User: An aspartate sits midway along a helix of Darcynin 1, with arginines nearby and a hydrophobic patch alongside. I want to understand what a nanobody needs to bind there.

The target sequence is: MITVFVLLKTTTAWLRLPRKERNRIADRVLAEVLSDGKVTLRMFDAEAFTARCTDVAMFQAEDMQSFYYAIERLRDSELITTPYFEIAEIIPTIEDGFKAFEKQTH

The starting nanobody is: QVQLQESGGGLVQAGGSLRLSCAASGSDFPIYIMGWYRQAPGKQREFVAISSENGTNYAGSVKGRFTISRDNAKNTVYLQMNSLEPEDTAVYYCNVIKGWRAYWGQGTQVTVSA

Predicted starting complex, target first:
Amino acid sequence: MITVFVLLKTTTAWLRLPRKERNRIADRVLAEVLSDGKVTLRMFDAEAFTARCTDVAMFQAEDMQSFYYAIERLRDSELITTPYFEIAEIIPTIEDGFKAFEKQTH
Amino acid sequence: QVQLQESGGGLVQAGGSLRLSCAASGSDFPIYIMGWYRQAPGKQREFVAISSENGTNYAGSVKGRFTISRDNAKNTVYLQMNSLEPEDTAVYYCNVIKGWRAYWGQGTQVTVSA
Repeated sequence: MITVFVLLKTTTAWLRLPRKERNRIADRVLAEVLSDGKVTLRMFDAEAFTARCTDVAMFQAEDMQSFYYAIERLRDSELITTPYFEIAEIIPTIEDGFKAFEKQTH
Repeated sequence: QVQLQESGGGLVQAGGSLRLSCAASGSDFPIYIMGWYRQAPGKQREFVAISSENGTNYAGSVKGRFTISRDNAKNTVYLQMNSLEPEDTAVYYCNVIKGWRAYWGQGTQVTVSA
């Protein structure tokens, strides 16, 4: 299990859409992105707190390959190709990695 | 906010069947992706089954034994679990994705005895 934080920025094209249309596009794209069930998603609003991104997408994936397939589906999707969002950063992590390392004695 | 309530868990002997239900409430809009995950004691949460408008997918360990289905009028997803094995013992969680948010139920225990 890995956790990958994807920092996203909205574009003007996204902001000009009615909320109903934004919701429809998001739901359709996420159904494809998450279609294999090996990756789950939580979204966090960041716009009020940083200029680095507007949103943080926390992906929890079984492994790096599962995340790679999900991010490829996202990059091919309407959300990125229009673009409605830009990927500002991708930050892969291991939760409690140092604790696990200490238990393995290396 | 979407709220999820799982039901249908319990204790069953190996070879038996259970049907899990997950009802979504607190939303006036359709839910397009719903799924089931499970977590056994001391193990990480694992994928079981997912249903979207584009079809269904299953974990290899449950393929052919479990069937996901949904009732869109009730915003309810079901998991029919047949030919249960002791290795299927876990807390089963419903998951839905709506409006950029993942929602999780509190879980329902499934215990399969030899």

How do they meet?

Expert: All the structures and effects discussed here are computational predictions about the interface, not measurements. Numbering is sequential along each chain, with no antibody scheme.

That aspartate is target D27, met by the binder's Y32 in CDR1 and its K98 and G99 in CDR3. Binder W100 lies in the hydrophobic patch, which includes target W14, M43 and F85, while binder I33 and I97 rest against the helix around target L34. Binder Y37, F47, I50 and N57 meet the following loop at target D36 and G37.

User: What happens with Y32F+I50P+G99K?

Expert: Predicted affinity is lower, so the starting design remains the running best. The nanobody cannot be placed reliably, leaving no new contacts to read. Proline may distort the strand facing target G37, or lysine may crowd target D27, but the swaps cannot be judged separately.

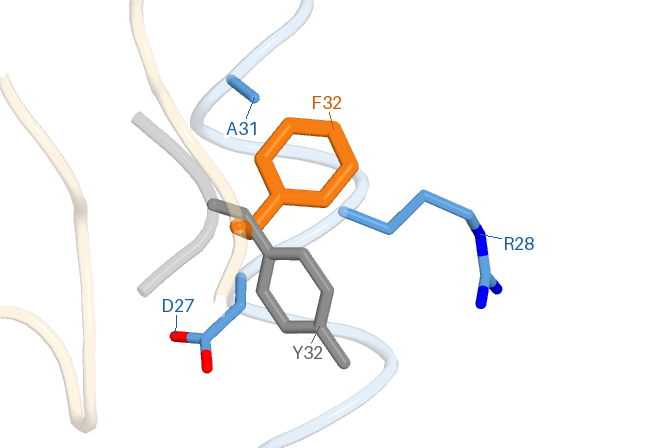
Y32F is shown near target D27, R28 and A31, with the old side chain gray, the new one orange and target residues blue. Dashes in these pictures mark polar contacts in a single prediction; the discussion ignores those that don't recur across predictions.

User: And Y32F alone?

Expert: It is predicted to be neutral and is not kept. Either ring lies against target D27, suggesting that the hydroxyl adds little. The previous loss therefore probably involves the other swaps.

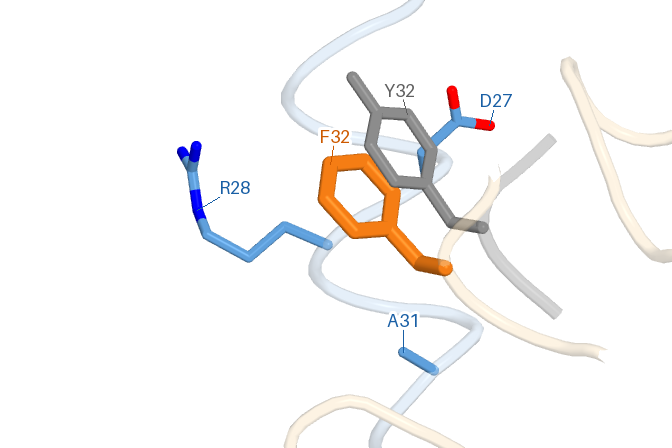
Y32F is shown beside target D27, R28 and A31.

User: What does K98H do?

Expert: Computed binding goes up sharply, making this the running best. Lysine forms a salt bridge with target D27, whereas histidine only grazes it, and the backbone of binder W100 gains a hydrogen bond to that aspartate. Removing the long lysine may let CDR3 settle more closely, though the contacts hardly explain so large a gain.

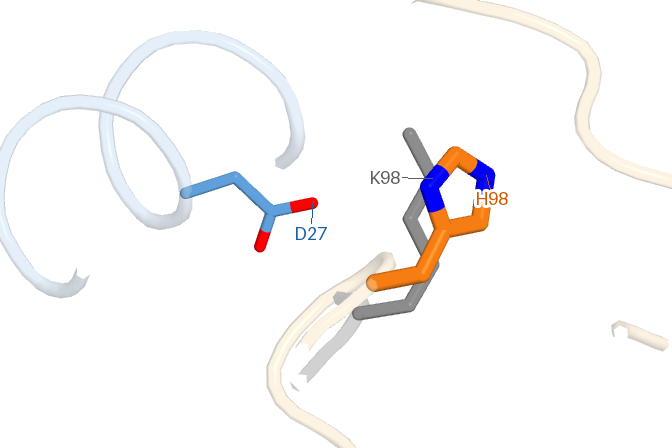
K98H is shown with target D27.

User: How about F29L+Y32F+N57D?

Expert: This design is expected to reduce affinity greatly, and K98H stays the running best. There, binder F29 lies against target N23, R24 and D27, and binder N57 hydrogen-bonds to the backbone of target D36. After the swaps the pose is different: the leucine has no lasting contact, binder F32 only skims target D27, and the new aspartate pairs with target R28. That salt bridge apparently cannot make up for the lost arrangement.

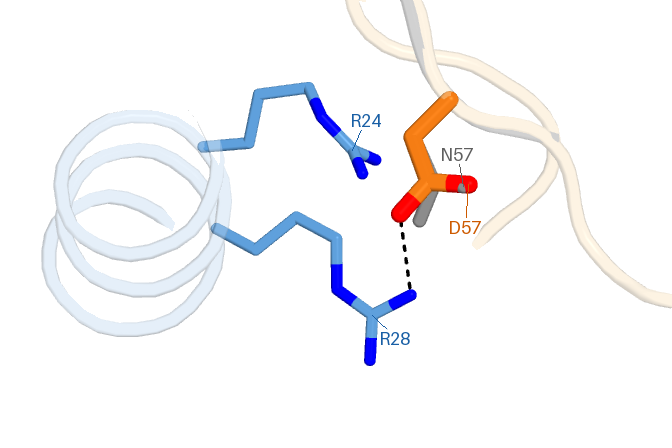
N57D is shown with target R24 and R28, the old binder overlaid on the new pose.

User: What about I33T?

Expert: The swap is computed to be unfavorable and is dropped. Isoleucine fits against target A31 and L34, while threonine only brushes target D27, R28 and A31. The pose shifts, and binder F29 loses target R24 and D27. A smaller, polar side chain seems poorly suited to this nonpolar stretch of helix.

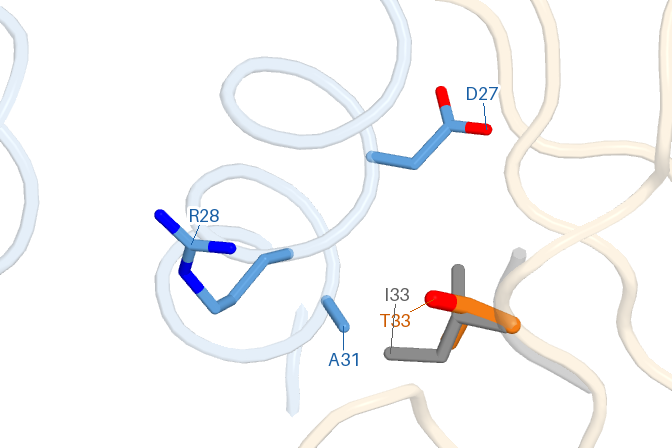
I33T is shown with target D27, R28 and A31, the old binder overlaid on the new pose.

User: How does G99A fare?

Expert: Predicted affinity is about the same, so glycine stays. Alanine preserves the backbone hydrogen bond to target D27 and adds contact with target N23. There appears to be room for a methyl group, but little reward for it.

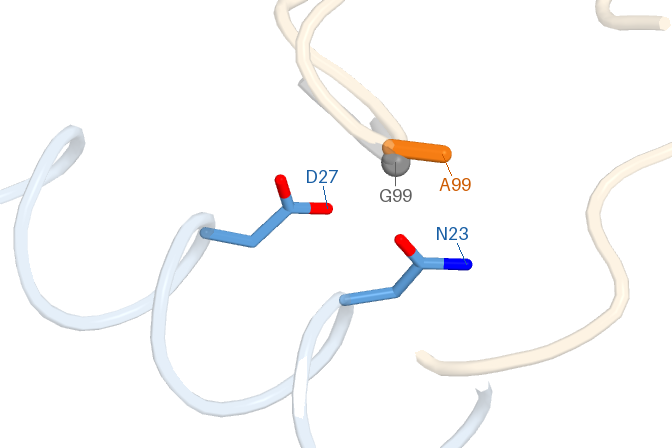
G99A is shown with target N23 and D27.

User: And N54Y?

Expert: It is expected to enhance affinity, and it joins K98H in the running best. Asparagine scarcely reaches target E32, whereas tyrosine rests against target A31 and E32. The larger ring plausibly covers more of the helix surface.

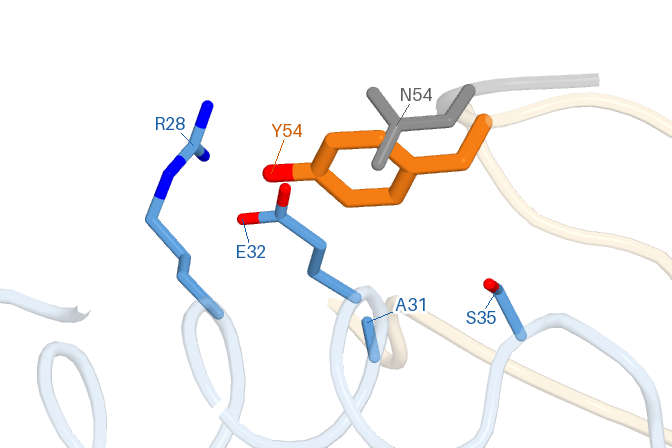
N54Y is shown with target R28, A31, E32 and S35.

User: What comes of Y32F+Y54N+W100R?

Expert: Predicted affinity is higher. The running best now carries Y32F+K98H+W100R, with binder position 54 back to asparagine and only lightly in contact.

Binder F32 adds target R24 to the tyrosine's contacts with target D27 and R28. Binder R100 gives up the tryptophan's contacts with target W14, M43, L79 and F85, but hydrogen-bonds to target N23. It also keeps the contact with target A26 and the backbone bond to target D27. A better fit along the helix may outweigh leaving the hydrophobic patch, although no single swap can take the credit.

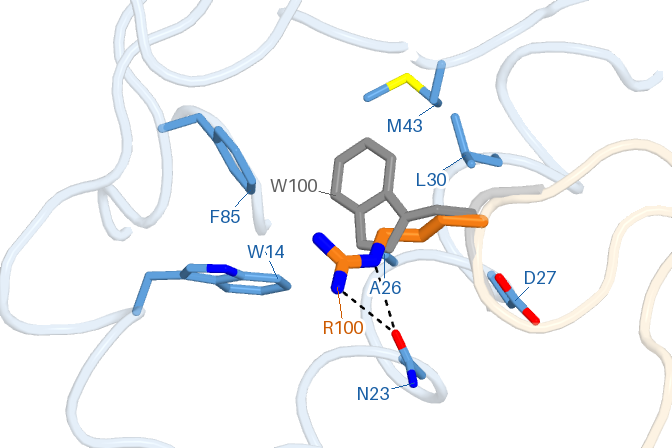
W100R is shown with target W14, N23, A26, D27, L30, M43 and F85.

User: What does F29D do?

Expert: Computed binding goes down steeply, so phenylalanine stays. Its ring spreads across target K20, N23, R24 and D27, while aspartate offers only a salt bridge to target K20. Charged side chains have hydrocarbon stems, and covering those seems to matter more here than pairing charges.

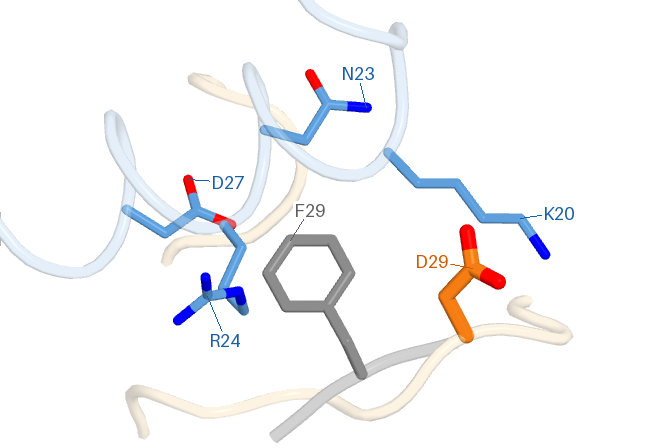
F29D is shown with target K20, N23, R24 and D27.

User: How about D28G+F32H+S52F?

Expert: The combination is predicted to be strongly deleterious and is set aside. No dependable binding arrangement emerges. In the running best, binder D28 bonds through its backbone to target K20, binder F32 covers the helix, and binder S52 just reaches target A31 and S35. A looser CDR1, a more polar ring or crowding from the new phenylalanine could each contribute.

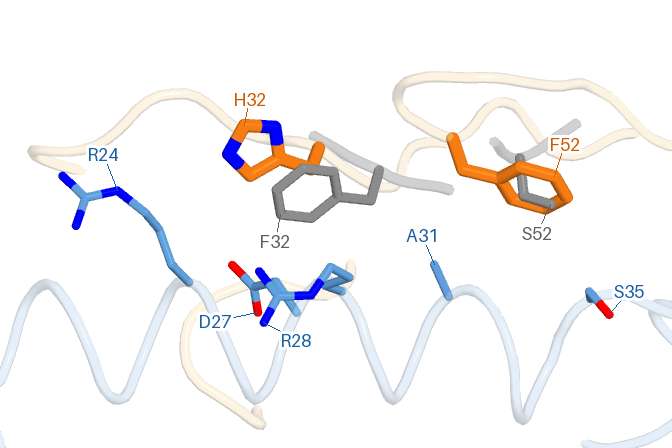
F32H and S52F are shown with target R24, D27, R28, A31 and S35.

User: And I33V+G99Y+R100E?

Expert: Predicted affinity is far lower, and the running best stands. The nanobody's placement is uncertain, so any reason is tentative. Valine trims the side chain facing target A31 and L34, tyrosine adds bulk where the binder backbone meets target D27, and glutamate brings a like charge near that aspartate.

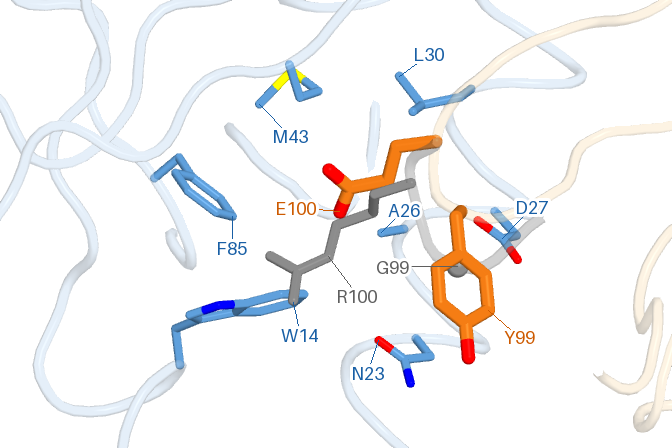
R100E and G99Y are shown with target W14, N23, A26, D27, L30, M43 and F85.

User: What happens with D28Y+I33L+I50S?

Expert: This design is computed to be unfavorable and is not carried forward. The tyrosine retains the backbone bond to target K20, and the leucine still meets target A31 and L34. The serine trades contact with target D36 and G37 for a hydrogen bond to the backbone of target S35. Binder N57 also moves its bond from target D36 to S35, and binder Y37 loses target G37 and T40. The altered grip on the loop may be the cost.

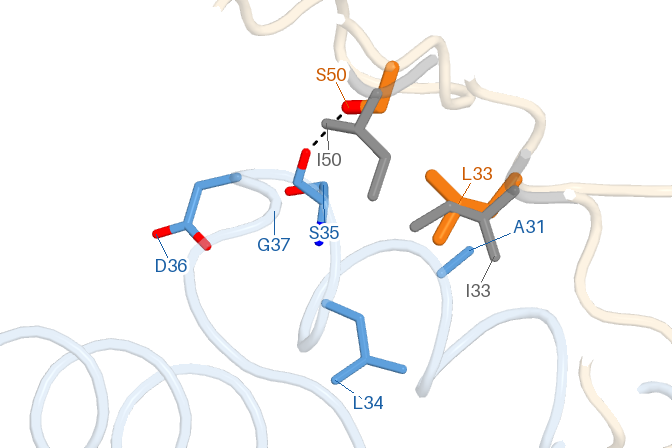
I33L and I50S are shown with target A31, L34, S35, D36 and G37.

User: What about R100L?

Expert: It is expected to reduce affinity, so arginine stays. Leucine reaches target L30, M43 and F85, but lacks the hydrogen bond to target N23 and the backbone bond to target D27. Binder F32 also loses target R24 and R28. Entering the hydrophobic patch apparently does not repay those losses along the helix.

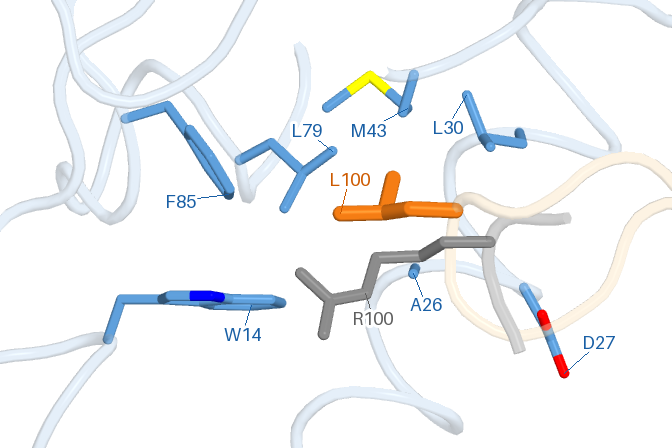
R100L is shown with target W14, A26, D27, L30, M43, L79 and F85.

User: How does I33F+S52R+R100K fare?

Expert: Computed binding goes down a long way, and none of these swaps is kept. The phenylalanine still meets target A31 and L34, while the arginine and lysine form salt bridges with target E32 and D55, respectively. However, the bond to target N23 disappears, as do those from binder Y37 and N57 to the backbone of target G37 and D36. New charge pairs again seem a poor exchange for the existing fit.

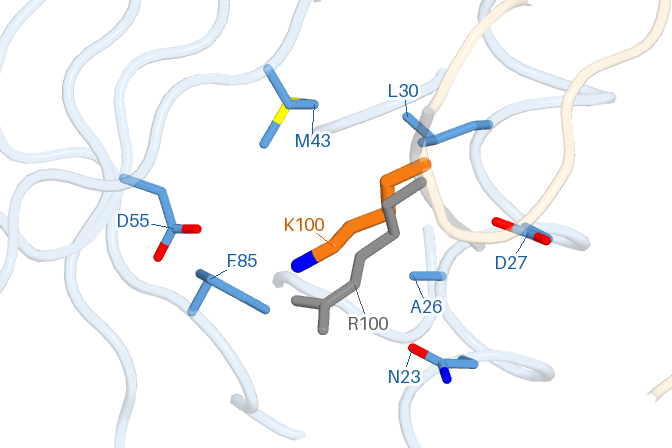
R100K is shown with target N23, A26, D27, L30, M43, D55 and F85.

User: What does N57Y do?

Expert: It is predicted to be highly deleterious, so asparagine stays. Binder N57 nestles against target D36 and hydrogen-bonds to its backbone, whereas the tyrosine design has no trustworthy pose. The ring is probably too large to reproduce that close polar contact.

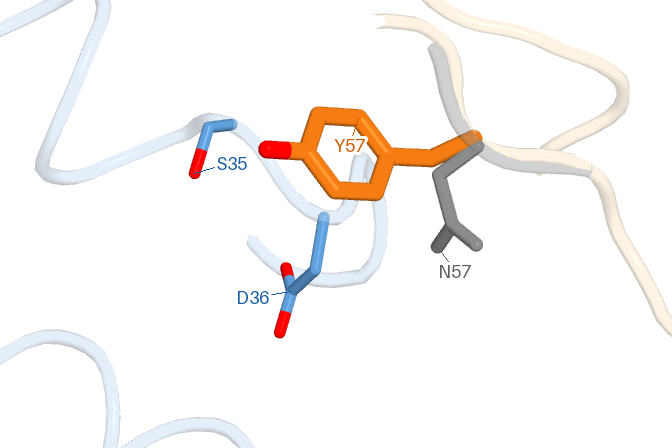
N57Y is shown with target S35 and D36, the variant overlaid on the earlier design's pose.

User: And N54H?

Expert: Computed binding is essentially unchanged, and the swap is not adopted. Histidine makes firmer contact with target E32 than asparagine does. It lacks tyrosine's contact with target A31, which may explain the difference, though that swap belongs to an earlier background.

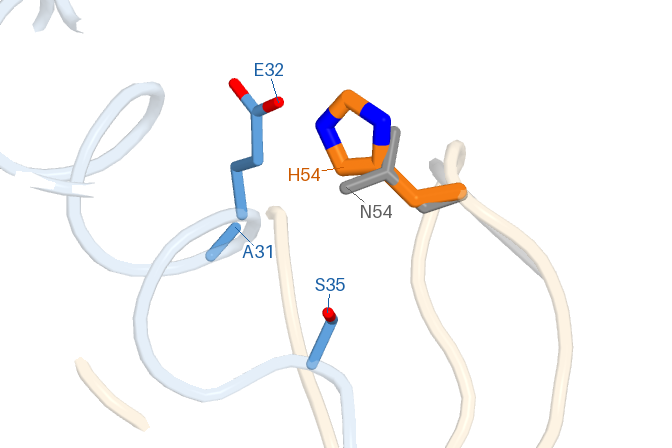
N54H is shown with target A31, E32 and S35.

User: How about E53N?

Expert: This swap is predicted to be neutral, so glutamate stays. It only brushes target R28, and asparagine makes no consistent contact, suggesting that this position contributes little.

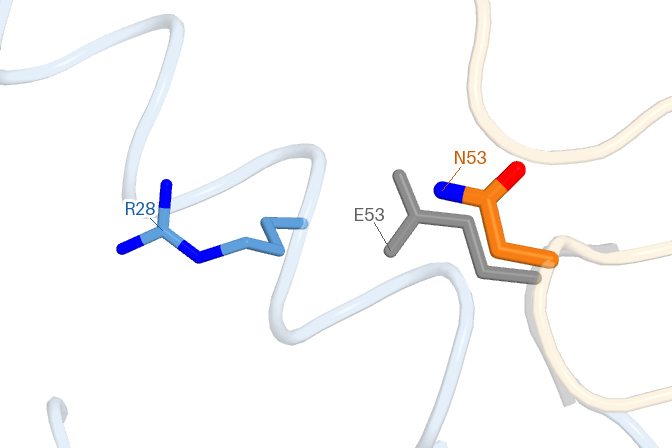
E53N is shown with target R28.

User: Which design is best overall?

Expert: It is Y32F+K98H+W100R, with a confidently modelled interface and a predicted affinity far higher than the starting design's.

Its sequence is: QVQLQESGGGLVQAGGSLRLSCAASGSDFPIFIMGWYRQAPGKQREFVAISSENGTNYAGSVKGRFTISRDNAKNTVYLQMNSLEPEDTAVYYCNVIHGRRAYWGQGTQVTVSA

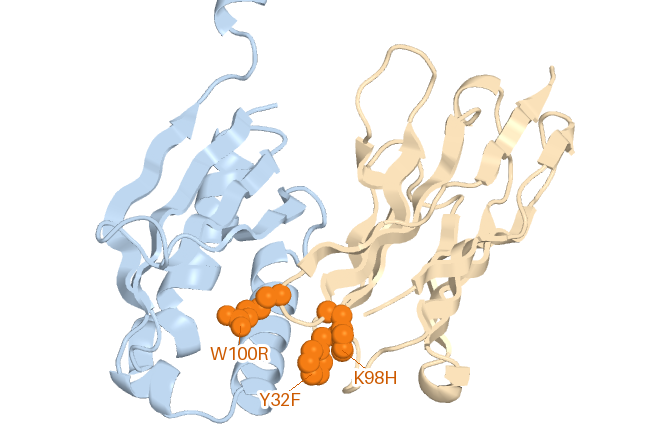
The whole final complex is shown with the target pale blue, the binder pale orange and the side chains that differ from the start as orange spheres.

User: So what does this target want from a binder?

Expert: The predictions favor holding both the helix and the loop after it. On the helix, they favor aromatic rings at binder positions 29 and 32, over target K20 to R28, and a nonpolar isoleucine at binder position 33, which shares target L34 with binder I97. Target D27 takes backbone hydrogen bonds from binder positions 99 and 100. In that part of CDR3, histidine is preferred to lysine at 98, glycine or alanine fits at 99, and arginine is preferred to leucine at 100.

At the loop, the predictions favor keeping binder N57 and Y37 bonded to the backbone of target D36 and G37, with binder F47 and I50 alongside. They argue against aspartate at binder position 29, threonine at 33 and tyrosine at 57, and against gaining salt bridges or hydrophobic contact at the expense of the ring contacts and backbone hydrogen bonds.